Fitting a minibinder to a HicB family protein

The surface we are looking at belongs to a HicB family protein from Alphaproteobacteria. It takes in several glycine-rich strands, the helix beside them and some adjoining loops, with acidic residues around the rim. An 82-residue minibinder covers it, mainly with its second helix and its first strand.

Here is the target: MNVKHYPIIIERGENDAGEVGFGGFFPDLPGCVSGGDSLEEALLNAEKALVLHIGAMVRDGEDIPAPSRLGEIGHDQEVDEVLRALVRVDVPAKWVTVNVSMAETLLQRIDVTAREIGMTRSGFLMEAARRMVEPI

And here is the starting binder: MREIEEEALAALDELIEDYDPRTQLIALLILRRLLRYARRDAGRRRRPRVSFMGDDSDRAGEILKAVYSGAVERLAEEARRR

All the structures are predictions, and every change in binding comes from a computer's assessment of them, with nothing measured. We compare each mutant with the reference, meaning the best design up to that point.

We begin with Y37→N, on the binder's second helix, where the tyrosine rests against target P30. This substitution is expected to leave the complex about as strong as before. The asparagine still meets P30 and adds a hydrogen bond to its backbone, which may make up for the missing ring. The starting design remains the reference.

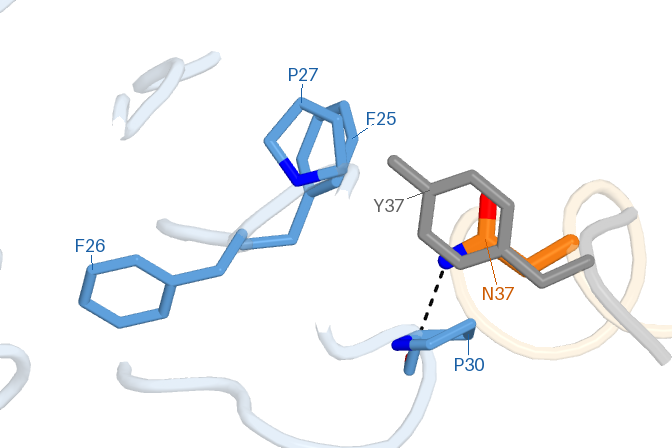
Y37→N near target F25, F26, P27 and P30, with the old side chain in gray, the new one in orange and the target's residues in blue. Here and below, any dashes link polar atoms that lie close in one sampled model; only those that persist from model to model count as bonds in the text.

On the same helix, we pair L29→S with R36→Y. The leucine lies against target E11, G13 and F22, and the arginine forms a salt bridge with target D76. The pair reduces predicted affinity and is set aside. The serine only grazes target F25, and the tyrosine finds no lasting partner. Losing either the hydrophobic cover or the charge pair could be responsible, and this mutant cannot separate them.

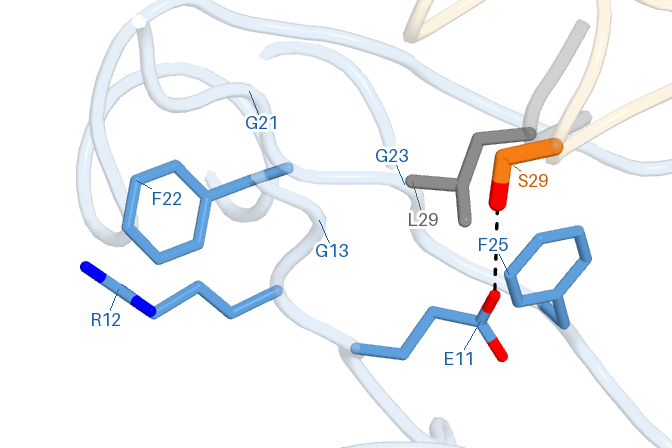
L29→S among target E11, G13, F22 and F25.

Next come R22→Q and R46→K. Binder R22, on the second helix, hydrogen-bonds to the backbone of target V20 and forms a salt bridge with D37, while R46, in a loop, just brushes target P30. If these substitutions were made, binding would probably be little affected, so the reference stays. Glutamine keeps the hydrogen bond and still touches D37, and the lysine has no steady contact. The salt bridge appears dispensable.

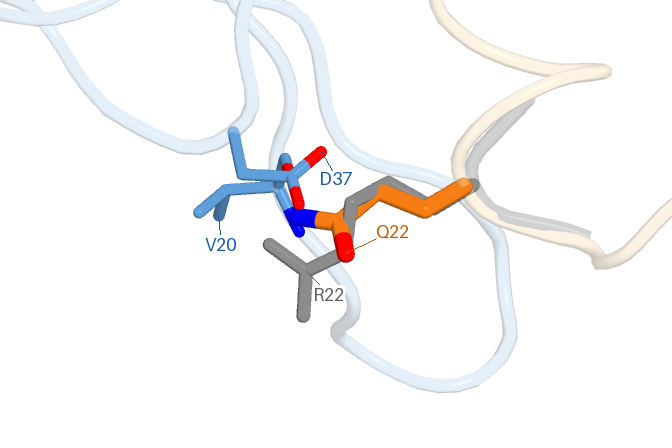
R22→Q beside target V20 and D37.

Now take D55→P, in the loop after the binder's strand. The aspartate touches target E41 and sits close to the negative charges of both E41 and D37. This variant is predicted to leave the binder better able to bind, and it becomes the reference. Proline settles against target G35 and G36, while binder R46 gains a salt bridge to target E62. Relief of charge repulsion is the likely reason, perhaps helped by a rigid ring that can lie close to glycines.

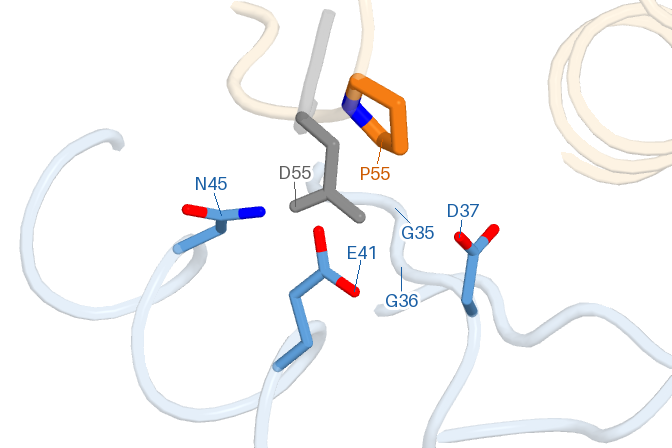
D55→P with target G35, G36, D37 and E41.

In the strand itself we have F52→Y and M53→V. The phenylalanine lies on target V33 and S34. The methionine makes backbone hydrogen bonds with target V33 and G35, and its side chain reaches N45, K48, A49 and L52 on the target's helix. Together, the substitutions improve predicted binding, and both join P55 in the reference. Tyrosine keeps the same neighbors, and valine keeps all but L52. The contacts do not explain the gain. Valine's preference for strands may help, but neither substitution can be credited alone.

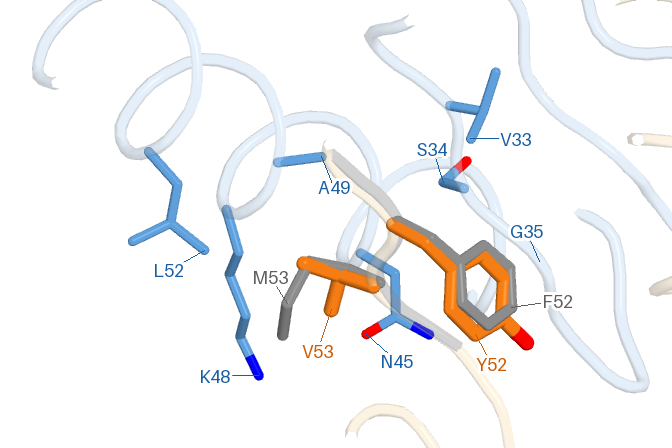
M53→V and F52→Y against target V33, S34, G35, N45, K48, A49 and L52.

Consider R47→K with S51→T. Binder R47 is a loop residue with no steady hold on the target. S51, in the strand, pairs its backbone with target G31 and V33, and it touches and hydrogen-bonds to H53. We expect a complex of about the same strength, and the reference stands. The lysine is also unengaged. Threonine keeps the serine's bonds and reaches target A49 and L52, but binder R40 loses target P30 and R46 loses its bridge to E62, so gains and losses may cancel.

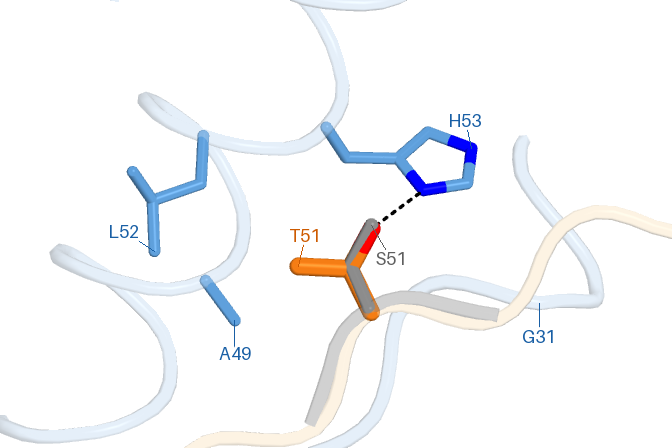
S51→T with target G31, A49, L52 and H53.

Here is R47→K alone, again replacing an arginine that has no stable partner. The substitution is neutral for predicted affinity and is not kept. Lysine makes no stable contact either, as we might expect of a similar charge in a position away from the target.

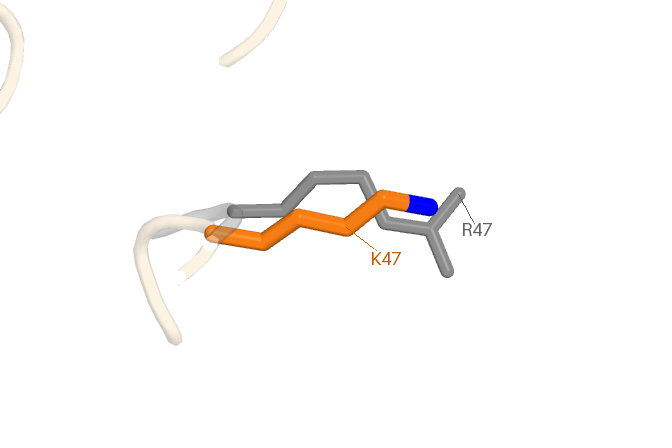
R47→K, with no target residue near enough to be drawn.

We turn to R22→Y with R46→H. In this reference, binder R22 touches target V20 and D37 and bonds to the V20 backbone, while R46 pairs with target E62. With both substitutions, binding would probably be much the same, and we keep the reference. Tyrosine lies against target E19 and D37 without the hydrogen bond, and histidine lets go of the target. Binder R47 now forms salt bridges with target D60 and E62, so a neighboring arginine may be filling in.

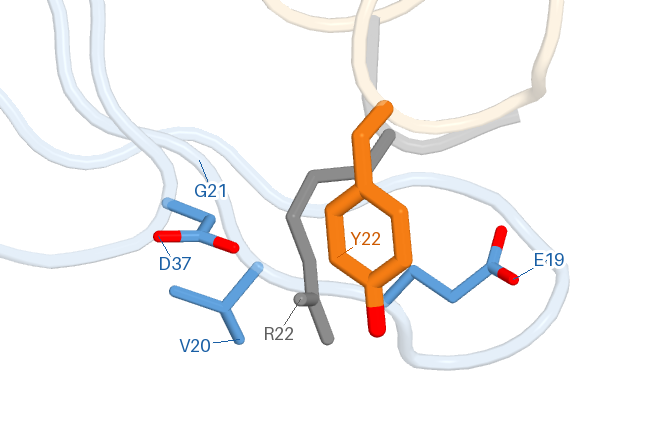
R22→Y near target E19, V20 and D37.

Back in the strand, V53→E replaces the valine that pairs with target V33 and G35 and touches N45, K48 and A49. The variant is predicted to be about as able to bind, so valine stays. Glutamate preserves all those contacts, though binder P55 slips off target G36. Perhaps the nearby positive charge of target K48 makes an acid acceptable here, although no salt bridge appears.

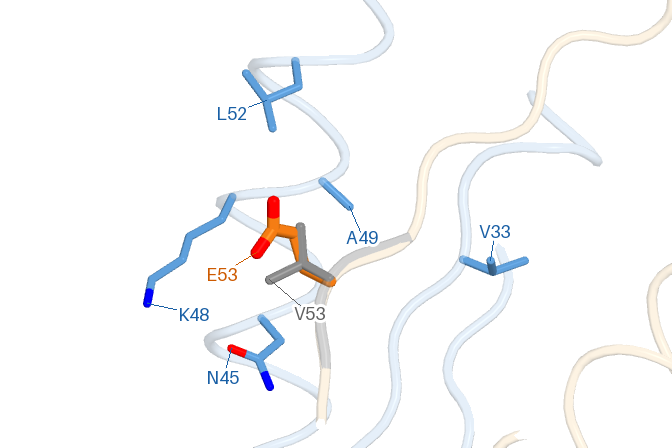
V53→E with target V33, N45, K48 and A49.

Now we combine R33→S and S51→A. Binder R33, on the second helix, lies against target F25, and S51 has its backbone pairing and its hydrogen bond to target H53. The pair hardly moves predicted binding and is not carried forward. Serine still touches F25, and binder R36 picks up a salt bridge to target E11. Alanine loses the bond to H53 but keeps the backbone pairing, which suggests that the main chain matters more than the hydroxyl at position 51.

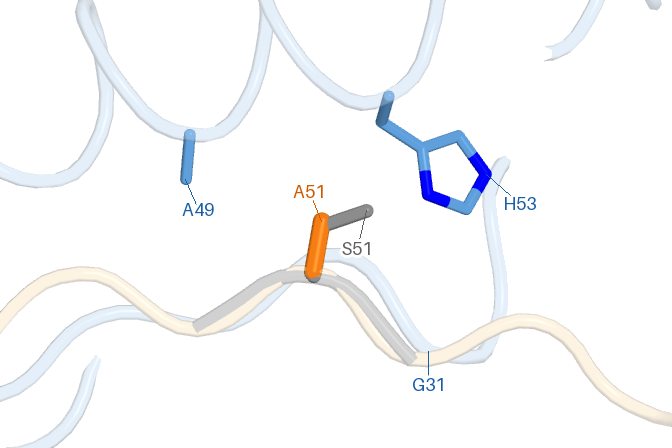
S51→A beside target G31, A49 and H53.

Just before the strand is R49→L. This binder arginine stretches across target H53, A56 and M57 and forms salt bridges with D60 and E62. The substitution is expected to leave the complex about as stable, and the reference is unchanged. Leucine covers the same patch without the salt bridges. Nonpolar contact may be what counts here, since exposed charge pairs often contribute little in water.

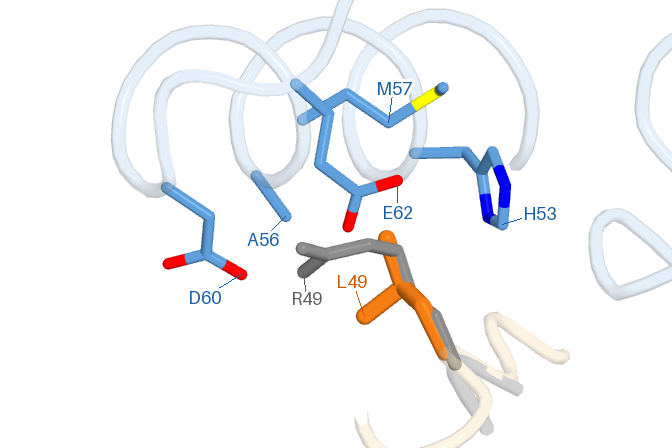
R49→L with target H53, A56, M57, D60 and E62.

S51→T returns, now with E78→A. The serine bonds to target G31, V33 and H53, while E78, on the binder's third helix, has no regular contact with the target. The substitutions are neutral for modelled affinity, and neither is kept. A78 is likewise unengaged, and threonine again adds target A49 and L52. This time no losses appear elsewhere, so the extra methyl group probably just offers little.

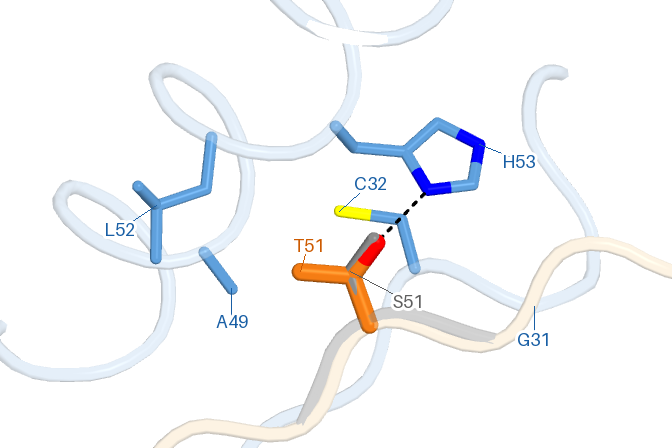
S51→T among target G31, C32, A49, L52 and H53.

On the second helix we try Y37→W, where the tyrosine now touches target F25 as well as P30. With this substitution, binding would probably stay about where it is, and the reference holds. Tryptophan extends to target G31 and V33, while binder R40 loses P30 and R46 loses its bridge to E62. Since asparagine was also accepted earlier, this position seems fairly indifferent to size.

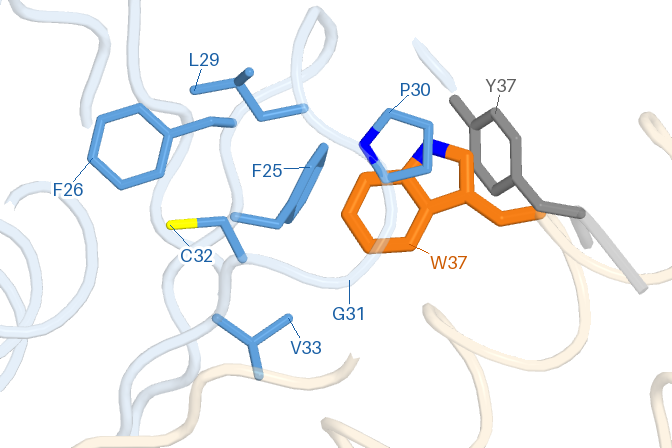
Y37→W with target F25, P30, G31 and V33.

Two turns back along that helix is I30→Y, at an isoleucine that sits on target V33. This variant is predicted to be far less able to bind, and it is dropped. The tyrosine also touches V33, so the contacts alone do not explain the loss. One plausible reading is that a long ring with a polar tip fits poorly where the binder's helix closes onto the target's strand.

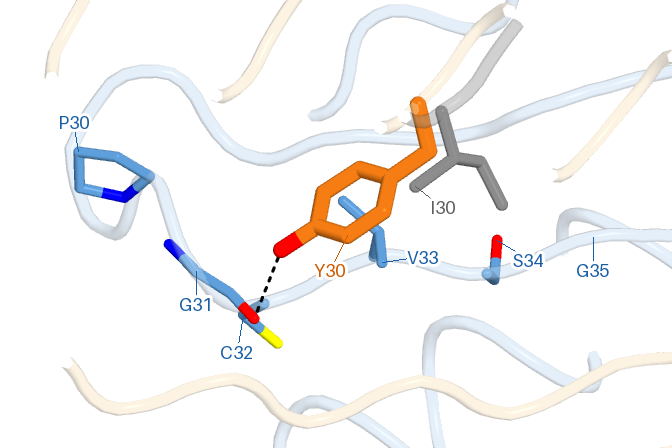
I30→Y near target G31, C32, V33 and S34.

With R22→H we revisit the binder arginine that touches target V20 and D37 and bonds to the V20 backbone. The substitution barely shifts predicted binding, so arginine stays. Histidine retains the hydrogen bond and lies against target E19 and D37, suggesting again that a full positive charge is unnecessary.

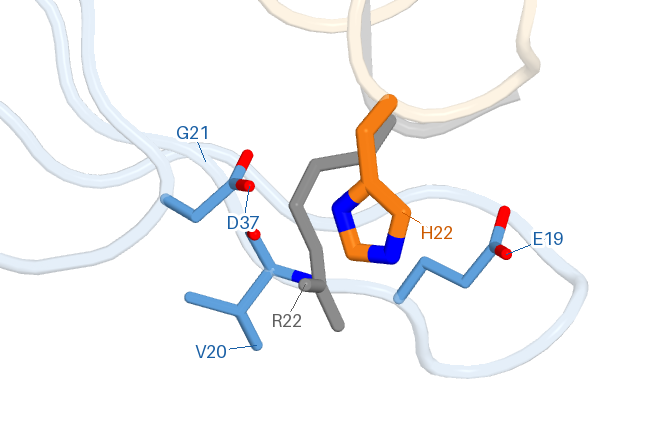
R22→H with target E19, V20 and D37.

Next, R22→V comes with S51→Y, replacing the arginine at target V20 and D37 and the serine at target G31, V33 and H53. The complex is expected to be about as strong, and the reference is retained. Valine touches only target E19. Tyrosine keeps the backbone pairing and lies along target L52, H53 and A56, without the hydrogen bond to H53. There is apparently room for a ring here, though one substitution could be masking the other.

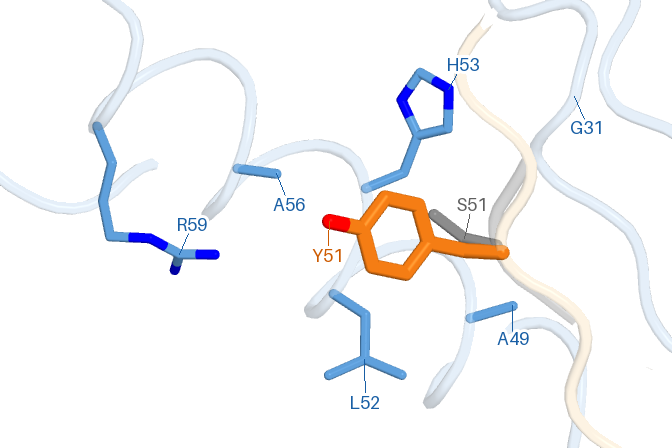
S51→Y beside target G31, L52, H53 and A56.

In R22→K, the same binder arginine at target V20 and D37 is exchanged for another basic residue. The substitution is neutral for predicted affinity and is not adopted. Lysine touches only target E19 and makes no hydrogen bond to V20, so that bond too seems optional.

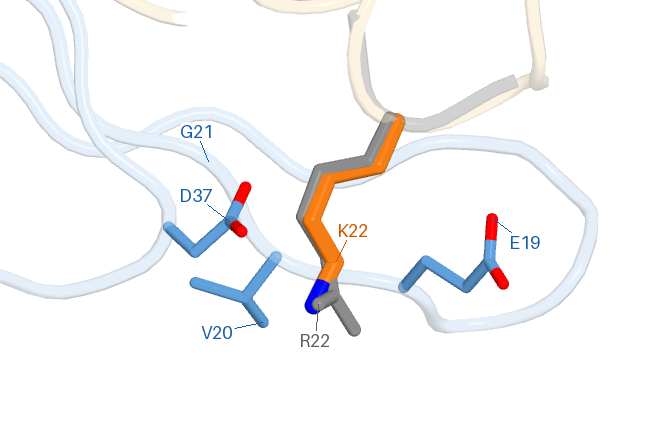
R22→K near target E19, V20 and D37.

The best design, then, carries F52→Y, M53→V and D55→P. It is predicted to bind far better than the start, with an interface modelled with confidence.

Its sequence is: MREIEEEALAALDELIEDYDPRTQLIALLILRRLLRYARRDAGRRRRPRVSYVGPDSDRAGEILKAVYSGAVERLAEEARRR

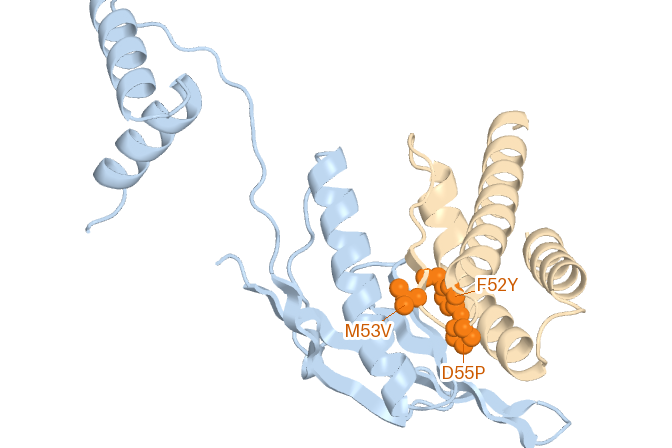
The whole final complex, with the target in pale blue, the binder in pale orange and the side chains that differ from the start as orange spheres.

So what does this target want? The predictions favor a binder strand whose backbone, at positions 51 and 53, pairs with target G31, V33 and G35. Tyrosine at 52 with valine at 53 is the favored combination, though 53 also accepts glutamate and 51 accepts side chains from alanine to tyrosine. At 55 they favor proline against the target's glycines, and argue against an acid near target D37 and E41.

Along the binder's second helix, the predictions favor keeping isoleucine at 30, on target V33, and avoiding tyrosine there. L29 and R36 are best left in place, since replacing them together weakens predicted binding. L25, I26 and L34 supply further hydrophobic contact, but were never varied. Position 49 can cover the target's helix with either arginine or leucine, and positions 22, 33, 37, 46 and 47 look forgiving. In these models, a close nonpolar fit and freedom from like-charge repulsion appear to matter more than salt bridges at the rim.